The target is a PqqD family protein from Roseobacteraceae.

Target sequence: MTLFQIKPNVVDTDIGGDRALLDLDQNTYFTLNPTAATIWAALETPQSVNGLIEAVIEKFDINPEQCRPDIEHMLQDMLDAHIVEQVNG

Starting binder: MKKIRPPYPYSYFRIIKIPFPDAGSLKDIVEDLKKLAKEVAENNPENAAEKFQEFLKKVDKKLDGLDDEVKKRIVEILQALFLKFFASIKNDDD

A model of the two together, with the target as the first chain:
Amino acid sequence: MTLFQIKPNVVDTDIGGDRALLDLDQNTYFTLNPTAATIWAALETPQSVNGLIEAVIEKFDINPEQCRPDIEHMLQDMLDAHIVEQVNG
Amino acid sequence: MKKIRPPYPYSYFRIIKIPFPDAGSLKDIVEDLKKLAKEVAENNPENAAEKFQEFLKKVDKKLDGLDDEVKKRIVEILQALFLKFFASIKNDDD
């Protein structure tokens, strides 16, 4: 089971309903909308893709099959941006 | 609880690079902020807000030339970080 979590060099805060991230190593600022912020908040602890889906469907009116591709895409974008890391499951 | 319909038509997150002249500047600011939070929590916790404002005056020079909206966002992030660092140091007061 593959797990993911936020990297420790990323700091975050809530700004006006969006989530702002600051990557201290890359000198990069990110803005996340409410859906992405839900994913990000869940990743404060190690999470599988299924765990992320559960967090999203609990809060939003969408089913797992509708949101899985979007969650996988968001997760890959976060990995590519080096703000999320894969951990040993 | 009533569920909210997700905003799928647009990007799920945005990446905005902060235009510092050198990649280490932001890291230095945050390290200084951690040191401030520790010093204030241990010595002057009642003055935390005043000490943070003094820190921001120092940082404001490093933020010159940034767009005002980016500068405002960075200041908000630093404030949230200061409170987060401060709270983590003060956790033993139960």
């Amino acid at each position: 089971m593959t797990l993911f979590q936020i990297k420790p060099n990323v700091v975050d805060t809530d700004i006006g309903g969006d989530r702002a991230l600051l990557d201290l190593d890359q000198n990069t600022y990110f803005t996340l909308n409410p859906t992405a912020a839900t994913i990000w908040a869940a990743l404060e602890t190690p999470q599988s893709v299924n765990g992320l889906i559960e967090a999203v469907i609990e809060k939003f009116d969408i089913n797992p099959e509708q949101c899985r591709p979007d969650i996988e895409h968001m997760l890959q974008d976060m990995l590519d941006a080096h703000i999320v890391e894969q951990v040993n499951g | 609880m009533k569920k909210i319909r997700p905003p799928y038509p647009y990007s799920y997150f945005r990446i905005i690079k902060i235009p510092f002249p050198d990649a280490g500047s932001l890291k230095d600011i945050v390290e200084d902020l951690k040191k401030l939070a520790k010093e204030v929590a241990e010595n002057n916790p009642e003055n935390a807000a005043e000490k943070f404002q003094e820190f921001l005056k120092k940082v404001d020079k490093k933020l010159d030339g940034l767009d005002d909206e980016v500068k405002k966002r960075i200041v908000e992030i630093l404030q949230a970080l200061f409170l987060k660092f401060f709270a983590s140091i003060k956790n033993d007061d139960d």

Every structure and binding outcome here comes from computation rather than experiment.

Q: Compared with the starting design, does the loop mutation F20M improve predicted binding?

A: No, predicted binding is on a par. The binder's Phe20 rests against target Asn27, while Met20 forms a backbone hydrogen bond with it. Binder Lys3 loses contacts, possibly offsetting that gain. The starting design remains the best design so far.

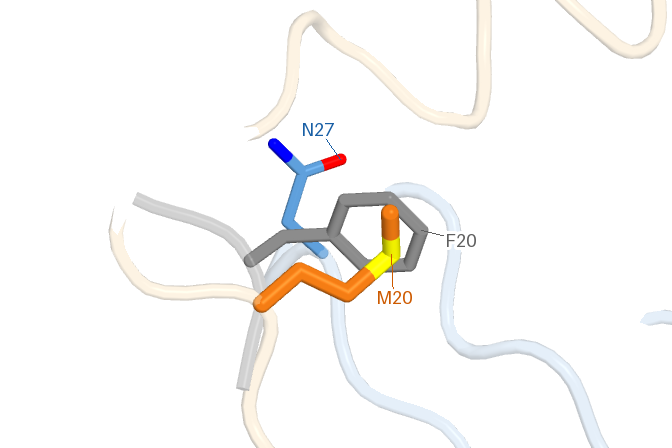
F20M beside target Asn27, with the old side chain gray, the new one orange and the target blue. These views use one predicted model apiece and draw its polar contacts as dashes; the text goes by what most predictions agree on, which may be fewer bonds.

Q: Will the loop mutation P6M let the binder engage the target more strongly in the model?

A: No, about as strongly, so it is not kept. Methionine retains proline's contacts with target Phe60 and Ile62 and reaches Thr35 and Cys67, but binder Arg5 loses its salt bridge to target Asp61.

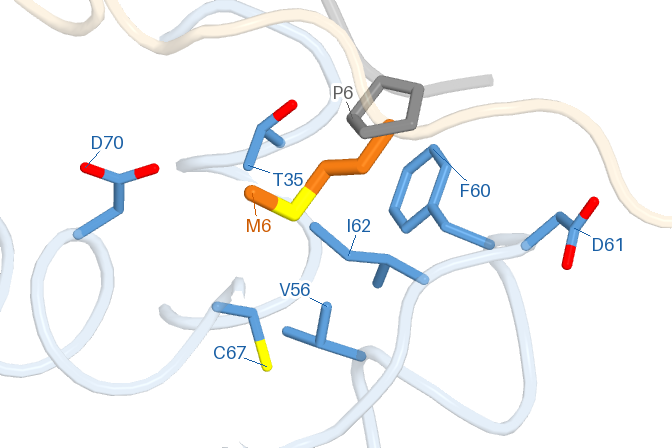
P6M with target Thr35, Phe60, Ile62 and Cys67.

Q: Does K17Q/R73Y make the modelled association less stable?

A: No, predicted stability is about the same. On the binder's strand, Gln17 hydrogen-bonds to the backbone of target Gln26 and Asn27, where lysine made little contact. In the third helix, Tyr73 lies against target Tyr29 as arginine did. Binder Arg5 loses its salt bridge. Neither mutation is kept.

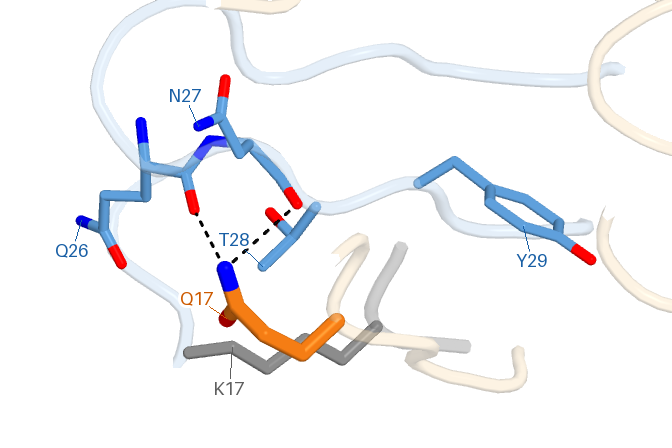
K17Q near target Gln26 and Asn27.

Q: What consequence does A23F/L26Y/A80V have for predicted binding?

A: Predicted binding becomes weaker, and the mutant is dropped. Originally, the binder's loop residue Ala23 has no lasting contact, while helical Leu26 meets target Leu22 and Asn27, and helical Ala80 meets target Thr13. All the replacements are bulkier and might crowd the interface, but the mutant cannot be placed reliably, so the cause is uncertain.

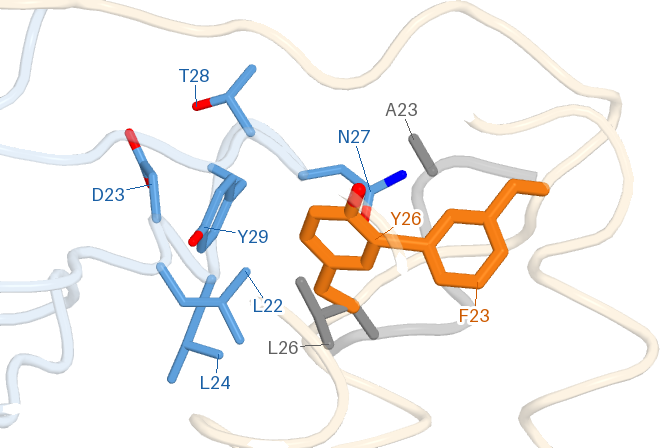
L26Y and A23F near target Leu22, Leu24 and Asn27.

Q: Is the loop mutation P9V predicted to be favourable or unfavourable for binding?

A: Favourable, by prediction. Binder Pro9 has no lasting contact, whereas the backbone of Val9 hydrogen-bonds to target Thr35. Binder Tyr10 and Tyr12 also gain hydrogen bonds to target Asn33. Removing proline frees a backbone NH and relaxes a constraint, which may let the loop settle. This becomes the best design so far.

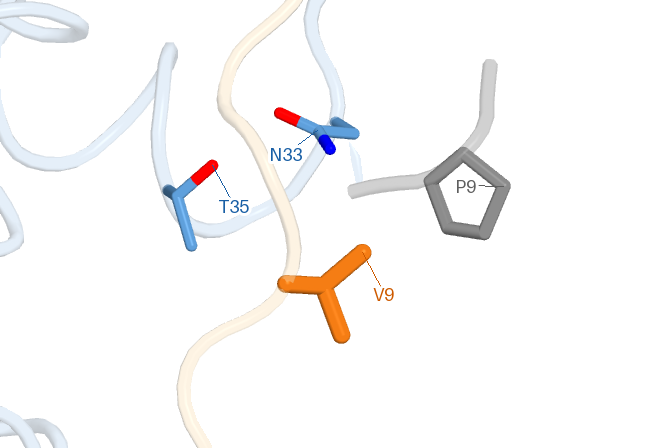
P9V with target Asn33 and Thr35.

Q: Compared with the best design so far, does V30I/E76P improve predicted binding?

A: No, predicted binding is on a par. In the binder's first helix, the longer Ile30 adds target Leu22 to valine's contact with Leu24. In the third helix, Pro76 only grazes target Ile15, as glutamate did. The pair is not kept.

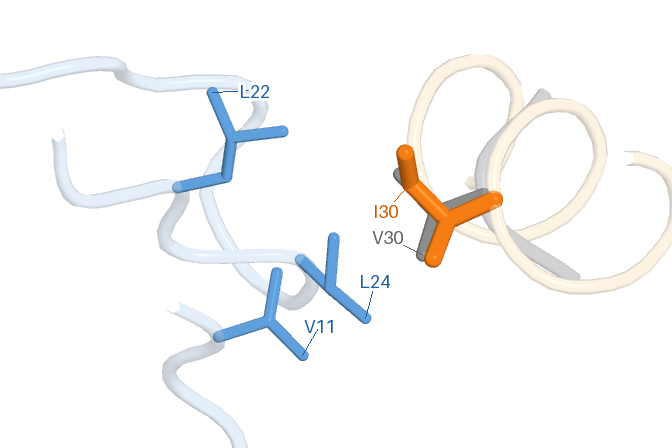
V30I with target Leu22 and Leu24.

Q: Will the strand mutation I16T let the binder engage the target more strongly in the model?

A: No, about as strongly, and it is set aside. Binder Ile16 pairs with the backbone of target Tyr29 and leans on that residue, while Thr16 pairs with target Thr31 instead. Both side chains are β-branched and suit a strand, so this may be an even exchange.

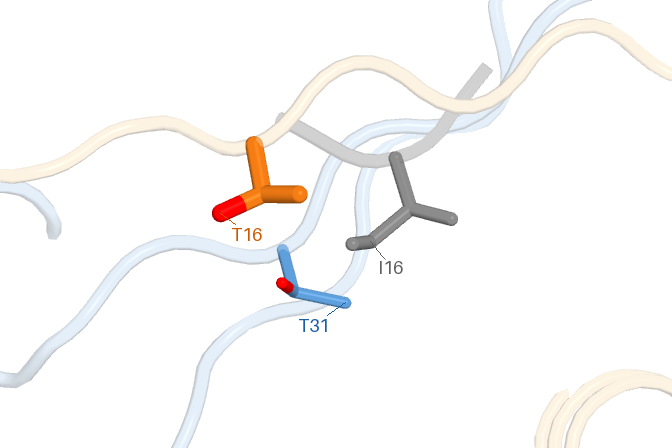
I16T beside target Thr31.

Q: Does Y10H/G24Y/V30W/K84I make the modelled association less stable?

A: Yes, it is predicted to be less stable, and the mutant is dropped. In the binder's loops, His10 gains a hydrogen bond to target Asp70 but loses tyrosine's bond to Asn33, and Tyr24 finds no lasting partner. In the helices, Trp30 adds target Val11 to its Leu24 contact, while uncharged Ile84 gives up lysine's salt bridge and hydrogen bond to target Asp12. Lost polar contacts may matter, but no mutation can be singled out.

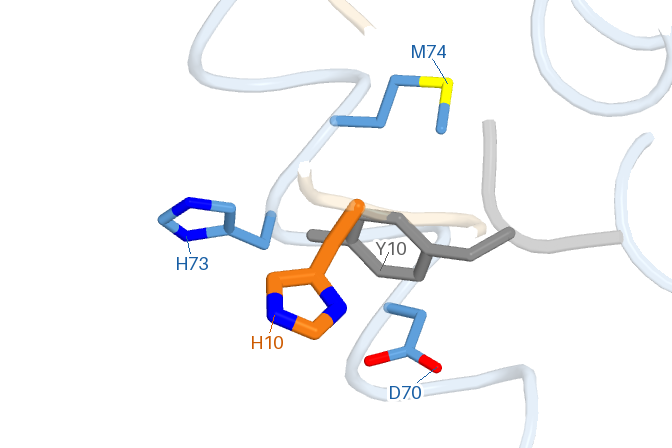
Y10H near target Asp70, His73 and Met74.

Q: What consequence does the loop mutation F13L have for predicted binding?

A: Essentially none; predicted binding is unchanged. The smaller leucine keeps phenylalanine's contacts with target Phe30 and Leu32 but loses Met74, Asp77 and Met78. Binder Tyr12 picks up target Met74 and Asp77, perhaps compensating. Phe13 stays.

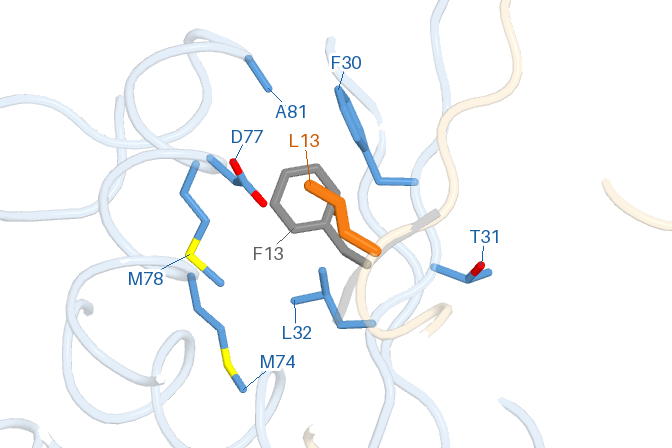
F13L with target Phe30, Leu32, Met74, Asp77 and Met78.

Q: Is R73N, in the third helix, predicted to be favourable or unfavourable for binding?

A: Favourable, by prediction. Binder Arg73 simply lies against target Tyr29, whereas Asn73 also hydrogen-bonds to it and touches Ile15. A short polar side chain may fit here better than arginine or the tyrosine tried earlier, although the binder also shifts position. This becomes the best design so far.

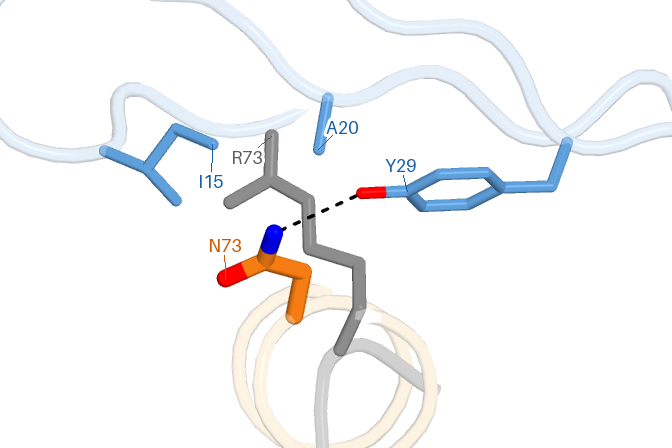
R73N with target Ile15, Ala20 and Tyr29.

Q: Compared with the best design so far, does the loop pair R14F/G24I improve predicted binding?

A: Yes, predicted binding improves. Binder Arg14 pairs with the backbone of target Thr31, but Phe14 pairs with Asn33 and rests against it, suggesting that the chain has slid along the target's strand. Where binder Gly24 only grazed target Asn27, Ile24 hydrogen-bonds to it through the backbone. The new alignment may explain the gain, and both mutations enter the best design so far.

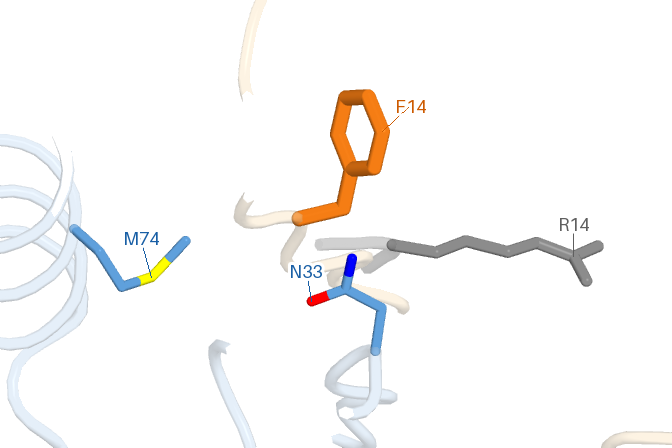
R14F with target Asn33 and Met74.

Q: Will V70I, in the third helix, let the binder engage the target more strongly in the model?

A: No, about as strongly. Both side chains sit against target Tyr29, so the extra carbon appears to add little. Binder Val70 stays.

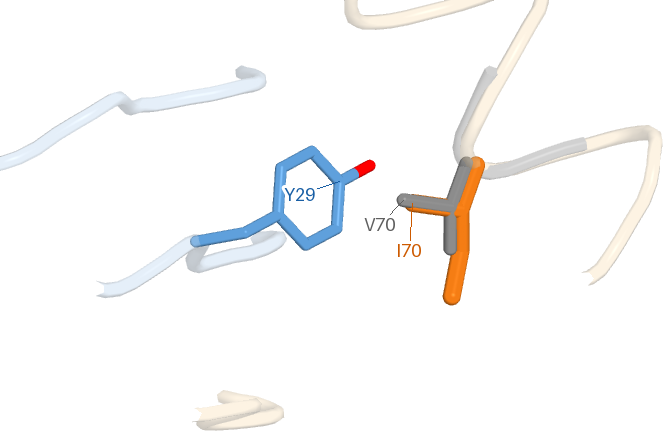
V70I beside target Tyr29.

Q: Does P19E/F20Y/K27I make the modelled association less stable?

A: Yes, it is predicted to be far less stable, and the mutant is dropped. Binder Phe20 hydrogen-bonds to target Asn27 through its backbone and contacts Tyr29, but Tyr20 holds neither. At the end of the binder's strand, Glu19 loses even proline's faint contact, while helical Ile27 touches target Leu24 as lysine did. Binder Ile4 and Arg5 also let go, suggesting a broad disruption that cannot be assigned to one mutation.

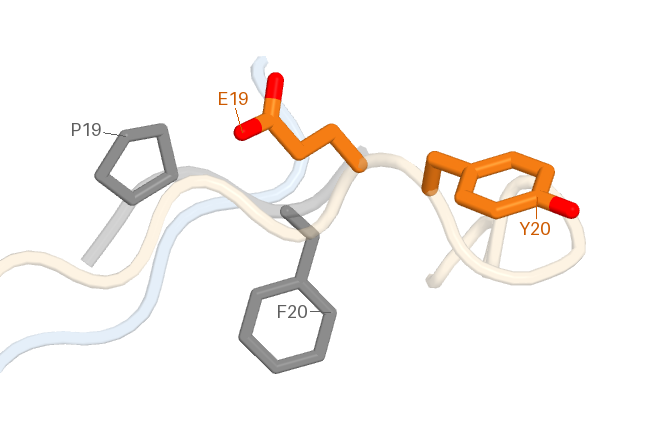
F20Y and P19E, with no target residue near enough to draw.

Q: What consequence does I16T/F20M/I77V have for predicted binding?

A: Predicted binding becomes stronger. Binder Thr16 keeps the backbone pairing with target Thr31, and Met20 keeps that with Asn27 while losing Tyr29. In the third helix, the smaller Val77 retains target Thr13, Ala20 and Leu22 and trades Leu21 for Val11 and Asp12, perhaps seating the helix better. I16T and F20M each looked neutral alone, but in earlier designs, so I77V cannot take sole credit. This becomes the best design so far.

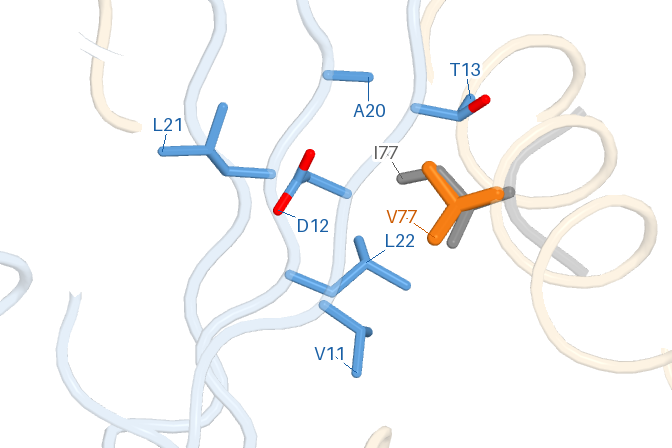
I77V with target Val11, Asp12, Thr13, Ala20 and Leu22.

Q: Is I15M/K17Q/P19T/E76A predicted to be favourable or unfavourable for binding?

A: Favourable, by prediction. On the binder's strand, the long, flexible Met15 keeps isoleucine's contacts with target Phe30, Leu32 and Met74 and reaches Asp77 and Met78. Gln17 meets target Thr28 and Phe30 as lysine did, while Thr19 hydrogen-bonds to Thr28, which proline only brushed. Helical Ala76 largely gives up glutamate's contact with target Ile15. Fuller packing and new hydrogen bonds, including those from binder Thr16 to target Thr31, may together explain the gain. This becomes the best design so far.

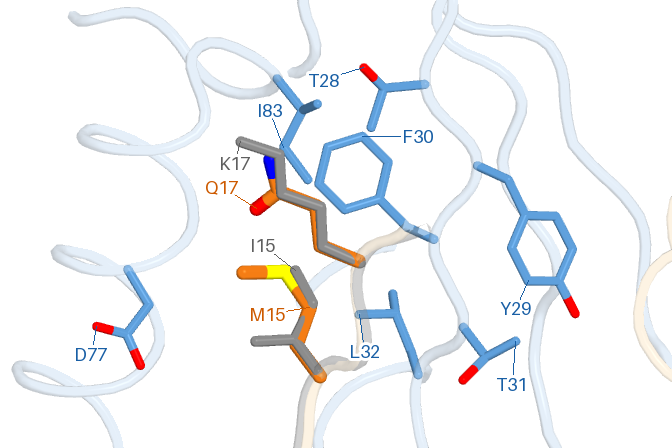
I15M and K17Q near target Thr28, Phe30, Leu32 and Asp77.

Q: Compared with the best design so far, does the loop pair F14Y/M20Q improve predicted binding?

A: No, predicted binding declines, and the pair is dropped. Binder Tyr14 keeps phenylalanine's contacts with target Asn33, and Gln20 keeps methionine's with target Asn27 while adding a hydrogen bond. Both replacements are more polar, but the contacts do not explain the decline.

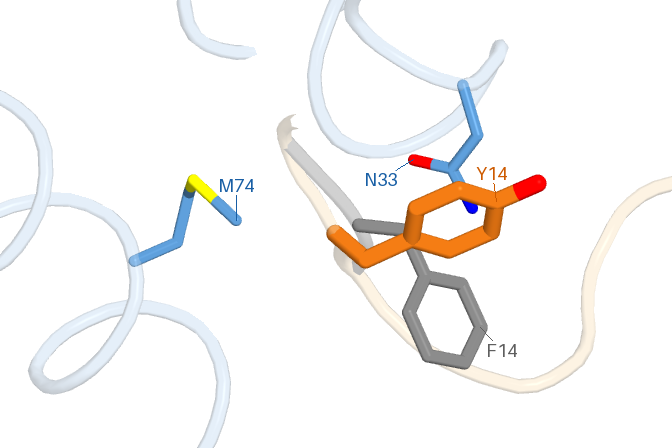
F14Y with target Asn33 and Met74.

Q: Will the loop mutations M1I/F13L/S25G let the binder engage the target more strongly in the model?

A: No, predicted engagement is weaker, and the mutant is dropped. Binder position 1 stays off the interface and position 25 still only grazes target Asn27. Binder Phe13 now sits among target Thr35, Ala36, Ile39, Val56, Asp70, Ile71 and Met74, and leucine fails to reach Val56. F13L looked neutral at its earlier site but may underfill this one, though glycine could also loosen the loop.

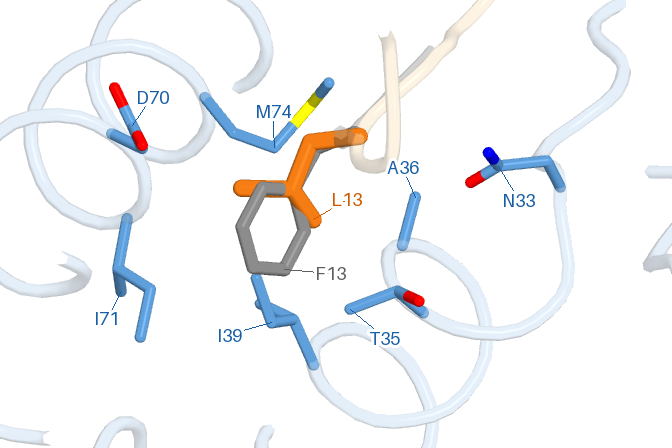
F13L with target Thr35, Ala36, Ile39, Ile71 and Met74.

Q: Does F14V/I18W/I74V make the modelled association less stable?

A: Yes, it is predicted to be less stable. The binder's loop residue Val14 and strand residue Trp18 keep their predecessors' contacts with target Asn33 and Tyr29, respectively. In the third helix, the shorter Val74 holds target Leu22 but loses Tyr29. Binder Thr19 and Leu26 also lose target Thr28. These losses may contribute, and the mutant is dropped.

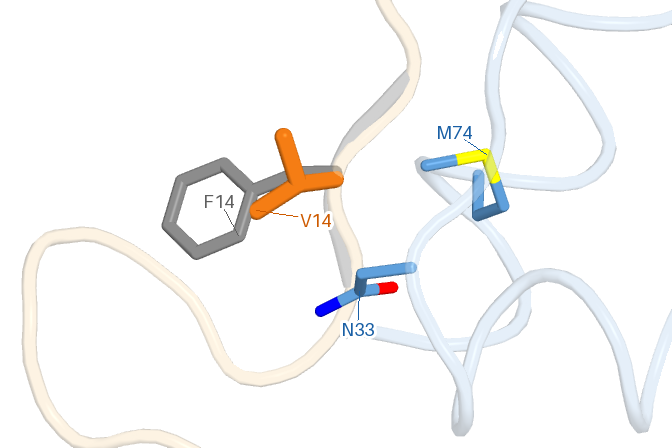
F14V with target Asn33 and Met74.

The best design overall carries P9V/R14F/I15M/I16T/K17Q/P19T/F20M/G24I/R73N/E76A/I77V. Its interface is modelled with confidence, and it is predicted to bind far better than the starting design.

Final binder: MKKIRPPYVYSYFFMTQITMPDAISLKDIVEDLKKLAKEVAENNPENAAEKFQEFLKKVDKKLDGLDDEVKKNIVAVLQALFLKFFASIKNDDD

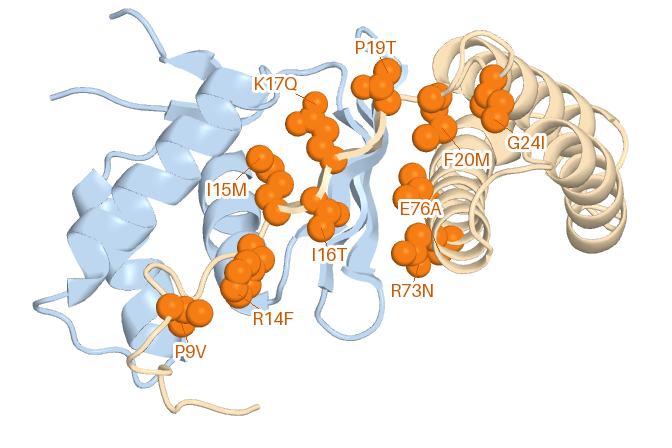
The final complex, with the target pale blue, the binder pale orange and the mutated side chains as orange spheres.

The predictions favour a binder that pairs its backbone along the target's strand, with binder positions 14, 16, 18 and 20 meeting target Asn33, Thr31, Tyr29 and Asn27. Threonines at binder positions 16 and 19 add hydrogen bonds to target Thr31 and Thr28. Large nonpolar side chains anchor this segment: binder Phe13 among target Ile39, Val56 and Ile71, and binder Met15 against target Phe30, Leu32 and Met78.

On the binder's helices, the predictions favour aliphatic residues at 26, 30, 70, 74, 77 and 81, covering target Val11, Leu22, Leu24 and Tyr29, with a short polar Asn73 bonding to target Tyr29. They disfavour proline at binder position 9. More tentatively, since these mutations came in groups, they argue against shrinking binder Phe13 or Ile74, replacing Phe14, adding bulk at 23, 26 and 80, removing the charge at 84, or placing glutamate at 19 and polar side chains at 20.